# Side-chain replacements in a minibinder against a DUF2019 protein

The surface covered by this 81-residue minibinder lay across several helices and adjoining loops of a DUF2019 domain-containing protein from Negativicutes. One side was largely polar, the middle displayed a phenylalanine and a methionine, and the other side ran into a lysine-rich edge. Nothing was tested at the bench: all structures and all effects on binding were computed.

Target sequence: MRALEQILEEFVEACLKQEDSLKRGDSKTGNKQYRIINDIRRDLKANPKYGIEKLIPFLEHSSANVRLNTAFCLIPLLPEQARNVLAIVAAGRGAVAFNAKMTLSEWEKGNLKFD

Starting binder sequence: SLPDEIVKISKEVVKERGASGEDSSLILEAVDKALKEDSAPEFILNNLAFAFYALVKVKPELESVVKDVYHEAYKLVEARL

At the start, the binder's third helix reached from target N31 to F98, while its fourth helix covered the stretch from target M102 to K113. Each step was made from, and compared with, the best design up to that point, called the working design.

## Step 1: F52P

Binder F52, in the third helix, rested against target F98. Replacing it with proline made predicted affinity much lower. The variant could not be placed reliably on the target. Proline lacks the backbone NH needed for helical hydrogen bonding, so it probably disturbed the helix as well as removing an aromatic contact. F52 stayed.

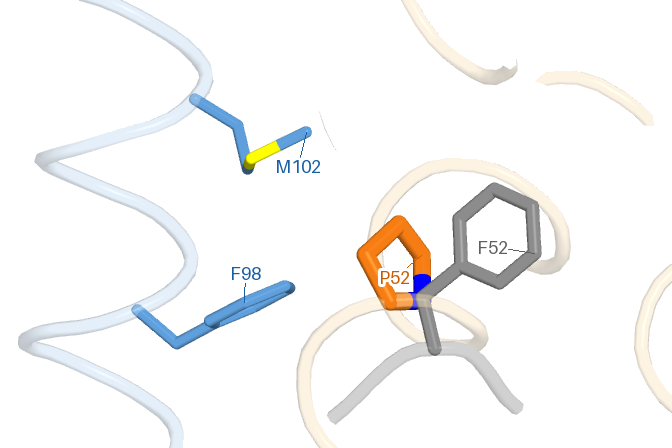
F52P overlaid on the earlier design's pose, with the old side chain in gray, the new one in orange, and target F98 and M102 in blue. The close-ups each come from a single predicted structure, whose polar contacts are dashed; the text follows the consensus of the predictions, so the two can differ.

## Step 2: F50Y

Binder F50, also in the third helix, only grazed target L22. With tyrosine there, the modelled interface improved. Y50 hydrogen-bonded to target S21 and lay against L22, G25 and S27. The added hydroxyl likely anchored the ring in a patch offering both nonpolar surface and a polar partner. This variant became the working design.

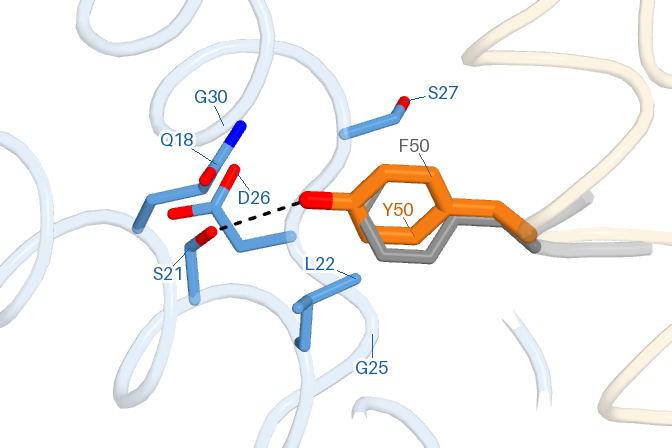
F50Y beside target S21, L22, G25 and S27.

## Step 3: Y50F and F52Q

Binder Y50, the partner of target S21, went back to phenylalanine, while F52, next to target F98, became glutamine. The result was a predicted loss, and neither replacement was kept. F50 still touched target L22 and G25 but could not bond to S21, and Q52 still met F98. The missing hydroxyl, the missing ring at 52, or both could have been responsible.

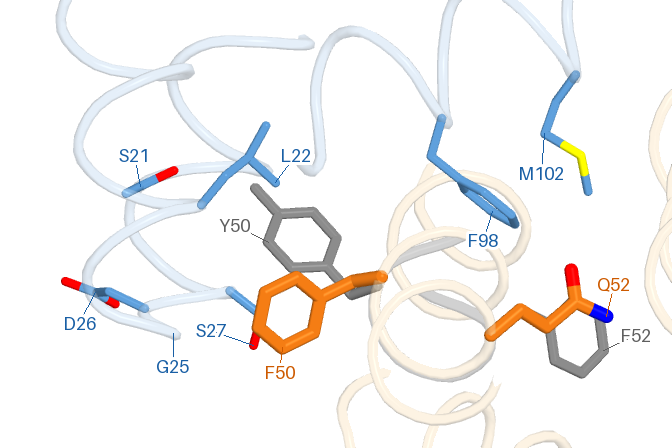
Y50F and F52Q with target S21, L22, G25 and F98.

## Step 4: Y53S

Serine replaced binder Y53, a third-helix residue covering target G94, A95 and F98. The predicted effect was strongly negative. S53 reached A95 and F98 but not G94. Nearby contacts shifted too, with binder V56 leaving target F98 as binder A49 and V66 met it. Glycine and alanine leave a shallow surface that a broad ring can cover, and serine was probably too small. Y53 was retained.

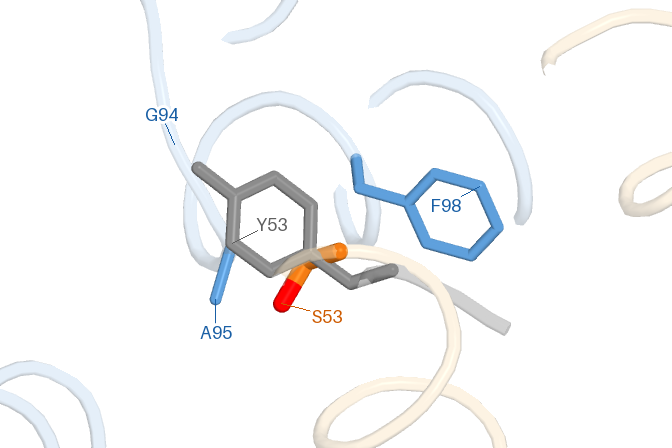
Y53S against target G94, A95 and F98.

## Step 5: E42H and Y70N

Histidine replaced binder E42, a loop residue salt-bridged to target R35, and asparagine replaced Y70, which leaned on target M102 and E106 from the fourth helix. The modelled interface deteriorated sharply, and the pair was dropped. H42 merely brushed target Y34, N70 hardly reached M102 and E106, and binder N46 lost its contact with Y34. A charge pair and a packing surface vanished together, so their costs could not be separated.

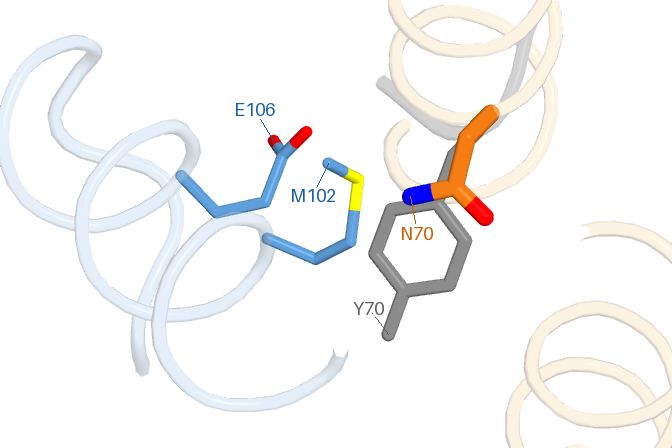
Y70N near target M102 and E106.

## Step 6: K75H

Binder K75, in the fourth helix, made only glancing contact with target N111. Histidine in its place gave lower predicted affinity and was not adopted. H75 touched N111 just as lightly, so the contacts did not explain the difference.

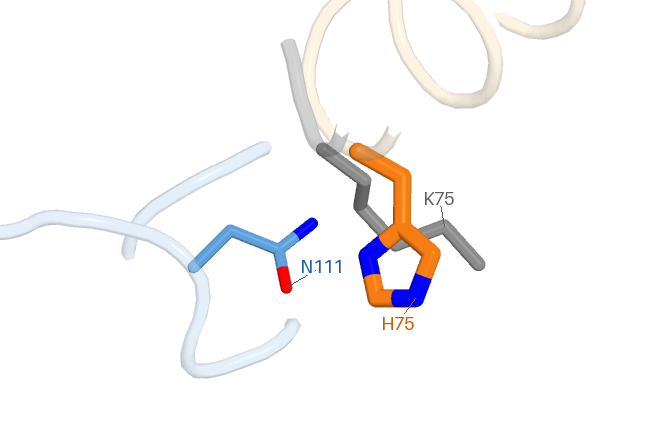
K75H next to target N111.

## Step 7: Y53V

The binder's Y53 ring, lying over target G94, A95 and F98, was exchanged for valine. A large predicted loss followed, leaving the working design unchanged. Like serine, valine kept A95 and F98 but missed G94. Binder V56 also parted from target F98, and binder Y70 from target E106. Hydrophobicity alone apparently could not substitute for the ring's reach.

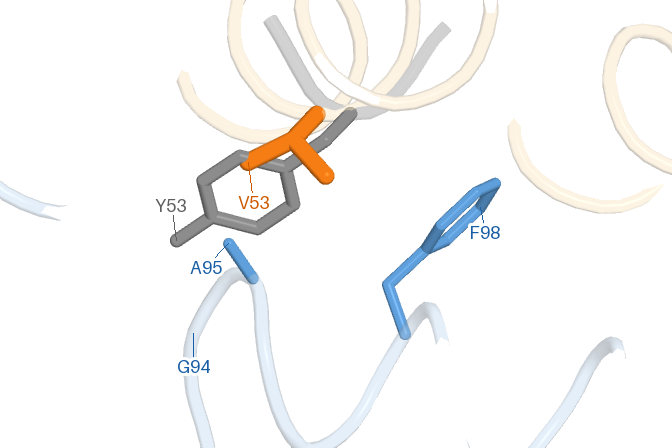
Y53V facing target G94, A95 and F98.

## Step 8: F52W

Tryptophan took the place of binder F52, against target F98. Predicted affinity came out far lower, so phenylalanine remained. W52 still contacted F98, and no lost interaction accounted for the drop. The larger ring may have been hard to accommodate.

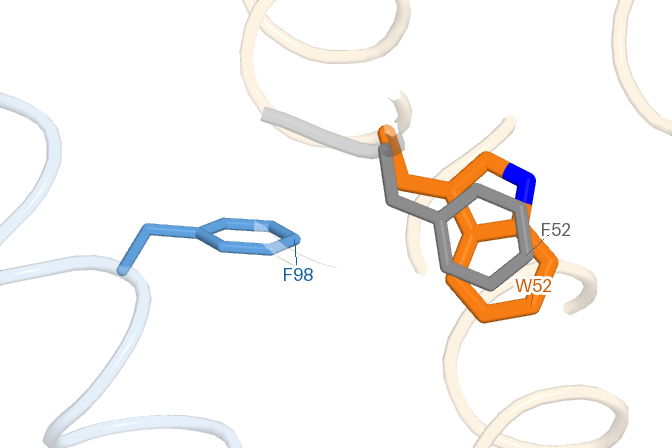
F52W alongside target F98.

## Step 9: Y50V

Binder Y50, bonded to target S21 and nestled against L22, G25 and S27, became valine. The modelled interface deteriorated greatly, and the variant was set aside. V50 only skimmed L22 and S27, and binder E37 lost its hydrogen bond to target S27. A short, branched side chain presumably could not span this patch, and it had no hydroxyl to offer S21.

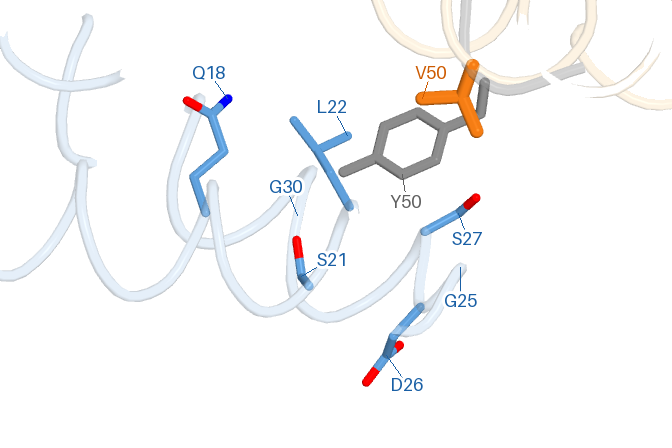
Y50V near target S21, L22, G25 and S27.

## Step 10: E42M

Methionine replaced binder E42, the salt-bridge partner of target R35. The predicted effect was negative, and glutamate stayed. M42 lay against R35 without pairing with its charge, and binder N46 came away from target Y34. This single replacement suggested that the negative charge was worth more than contact alone.

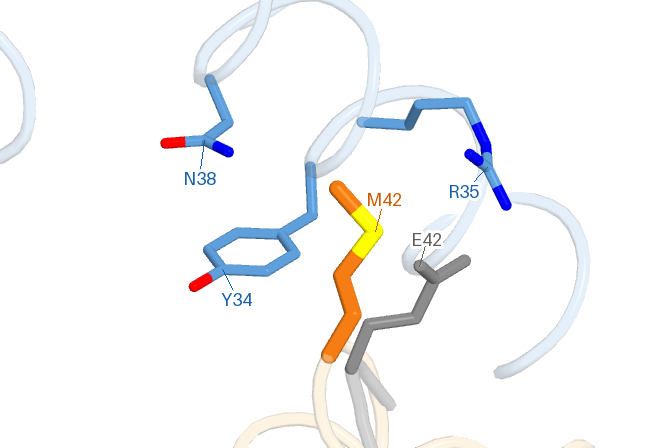
E42M with target Y34, R35 and N38.

## Step 11: H71S and E78Q

In the binder's fourth helix, H71 became serine and E78 became glutamine. H71 had hydrogen-bonded to target E106 and N111 and touched K109, while E78 had formed a salt bridge with target K113. Together the replacements brought a predicted gain, and both entered the working design.

S71 kept both hydrogen bonds and added one to target K109. Q78 stayed against K113 without the salt bridge, and binder K75 settled onto target N111. A small hydroxyl may have suited this polar cluster, but the gain could not be assigned to either replacement from this step.

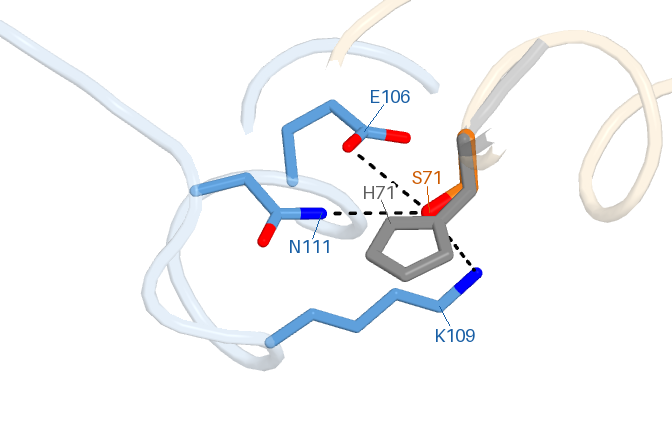
H71S among target E106, K109 and N111.

## Step 12: E37A and Y53G

Binder E37, which bonded to target S27 and touched K28 from the second helix, became alanine. Binder Y53, which covered target G94, A95 and F98 and here also bonded to the A95 backbone, became glycine. Predicted affinity was much lower, and both were discarded.

Each new residue made only faint contact. Hydrogen bonds from binder N47 to target N31 and from binder Y50 to target S21 disappeared as well. Earlier replacements made the missing ring a likely cause, although E37A may have contributed.

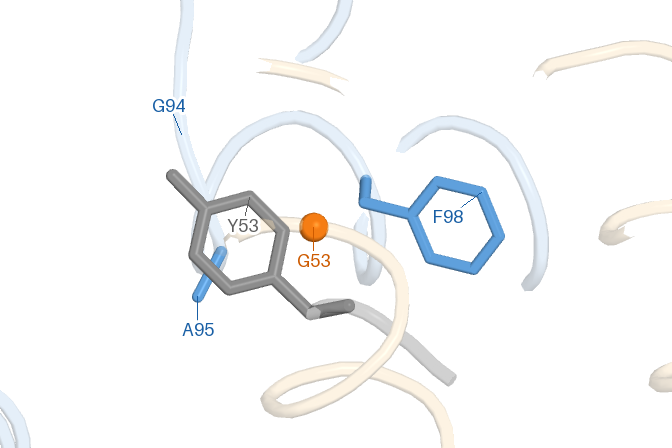
Y53G opposite target G94, A95 and F98.

## Step 13: S71H

Binder S71, hydrogen-bonded to target E106, K109 and N111, reverted to histidine. Predicted affinity was essentially unchanged, so serine stayed. H71 bonded to E106 and N111 and rested on K109. With Q78 present, either residue seemed adequate, which hinted that the gain in step 11 owed more to E78Q than to serine's extra bond.

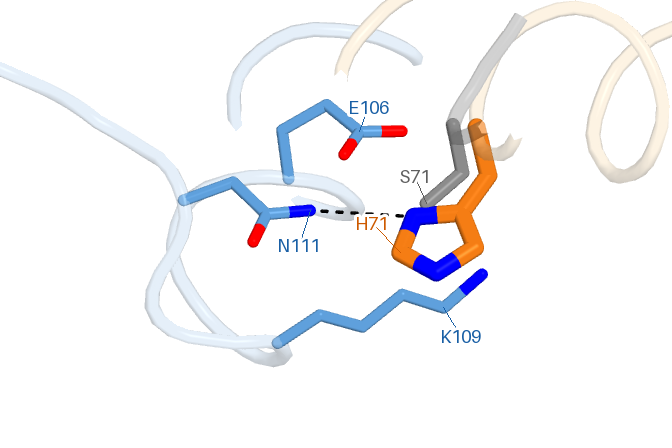
S71H with target E106, K109 and N111.

## Step 14: Y53S

Serine was tried at binder position 53 in the updated working design, removing the ring over target G94, A95 and F98 and its bond to the A95 backbone. This gave a predicted loss, milder than in step 4, and was not carried forward. Contact with G94 was again lost, and binder A49 and V66 again met target F98 in place of V56. That rearrangement apparently could not make up for the ring.

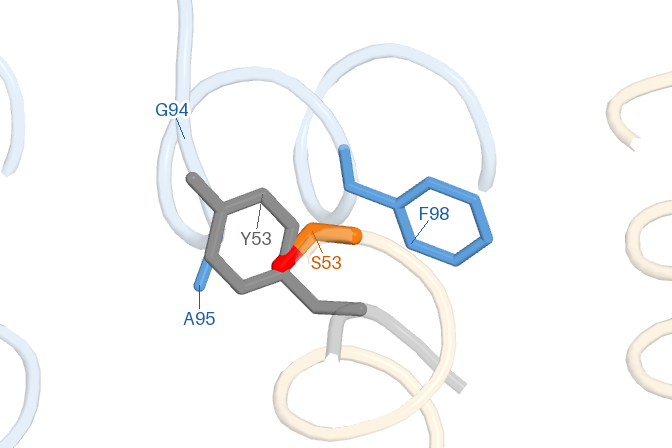
Y53S beside target G94, A95 and F98.

## Step 15: V66L and S71K

Leucine replaced binder V66, a fourth-helix residue just within reach of target M102, and lysine replaced S71, the partner of target E106, K109 and N111. The predicted loss was large, and neither was kept. No dependable bound arrangement emerged. Lysine might have been repelled by target K109, or leucine might have crowded the helices, but there were no contacts to judge by.

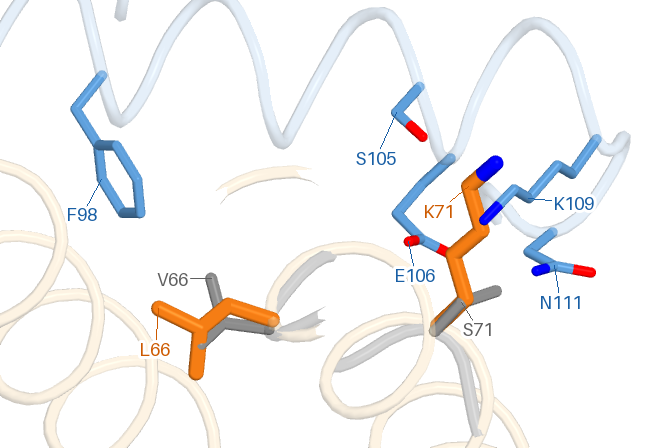
V66L and S71K overlaid on the earlier design's pose, with target F98, S105, E106, K109 and N111.

## Step 16: E37Q and K75H

Binder E37, in contact with target S27 and K28, became glutamine, and K75, resting on target N111, became histidine. The modelled interface deteriorated substantially, so the working design stood. Q37 preserved the hydrogen bond to S27 but left K28, and H75 made no lasting contact. K75H had been unfavorable alone, and removing a negative charge near target K28 may have added to the cost.

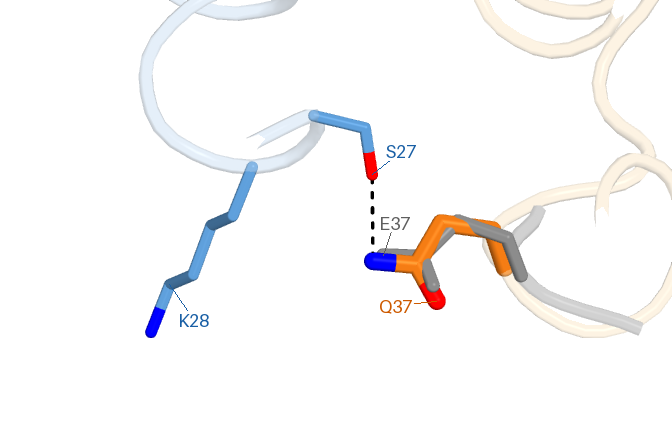
E37Q next to target S27 and K28.

## Step 17: A49I

Binder A49, in the third helix, scarcely reached target F98 and N99. With isoleucine, predicted affinity was higher, and the replacement joined the working design. I49 pressed against target F98, N99 and M102, probably filling space that alanine had left beside these mostly nonpolar side chains. Binder N46 also traded its contact with target Y34 for a hydrogen bond to N31.

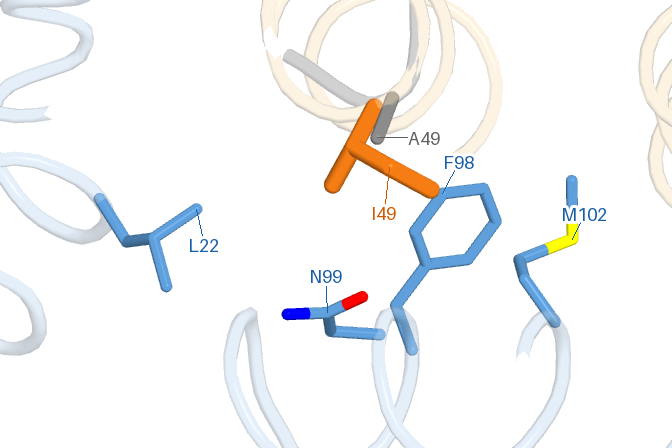
A49I among target L22, F98, N99 and M102.

## Step 18: K67M and Q78G

Binder K67, lying along target M102, became methionine, and Q78, against target K113, became glycine. The predicted effect was about neutral, and the pair was not adopted. M67 maintained the M102 contact, plausibly much as lysine's hydrocarbon stem had. G78 had no stable partner, but binder R80 met target K113 and binder L81 met target F72 and L112, perhaps compensating.

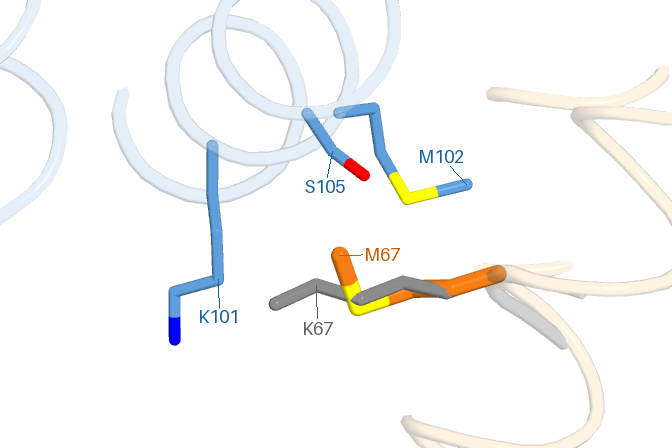
K67M near target K101, M102 and S105.

## The best-ranked design

The best design came from step 17 and carried A49I, F50Y, H71S and E78Q. Its predicted affinity was far higher than that of the start, and its interface was modelled with confidence.

Final binder sequence: SLPDEIVKISKEVVKERGASGEDSSLILEAVDKALKEDSAPEFILNNLIYAFYALVKVKPELESVVKDVYSEAYKLVQARL

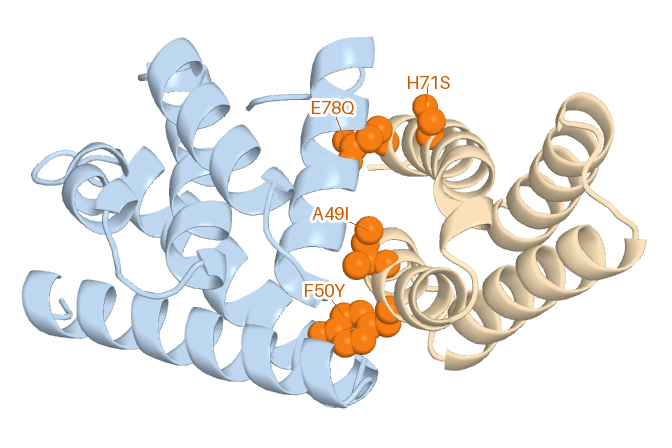
The whole final complex, with the target in pale blue, the binder in pale orange, and side chains that differ from the start as orange spheres.

## What this target wants from a binder

The predictions favored close nonpolar packing around target F98 and M102, supplied by binder I49, F52, Y53, V56 and Y70. Shape mattered: isoleucine outranked alanine at 49, phenylalanine outranked tryptophan at 52, and tyrosine outranked every smaller residue tried at 53. Binder position 50 also favored tyrosine, with its ring on target L22 and a hydrogen bond to S21.

Around that center, the preferred designs placed an acid at binder 42 opposite target R35, with binder N46 and N47 bonding to target N31 in the best one. Binder 71 accepted serine or histidine beside target E106 and N111, and 78 did not need a salt bridge to target K113.

The predictions argued against proline or tryptophan at binder 52, small side chains at 50 or 53, loss of the charge at 42, and histidine at 75. Replacements at binder 37, 66 and 70, and lysine at 71, fared poorly but were tried only in pairs, so their individual effects remained uncertain.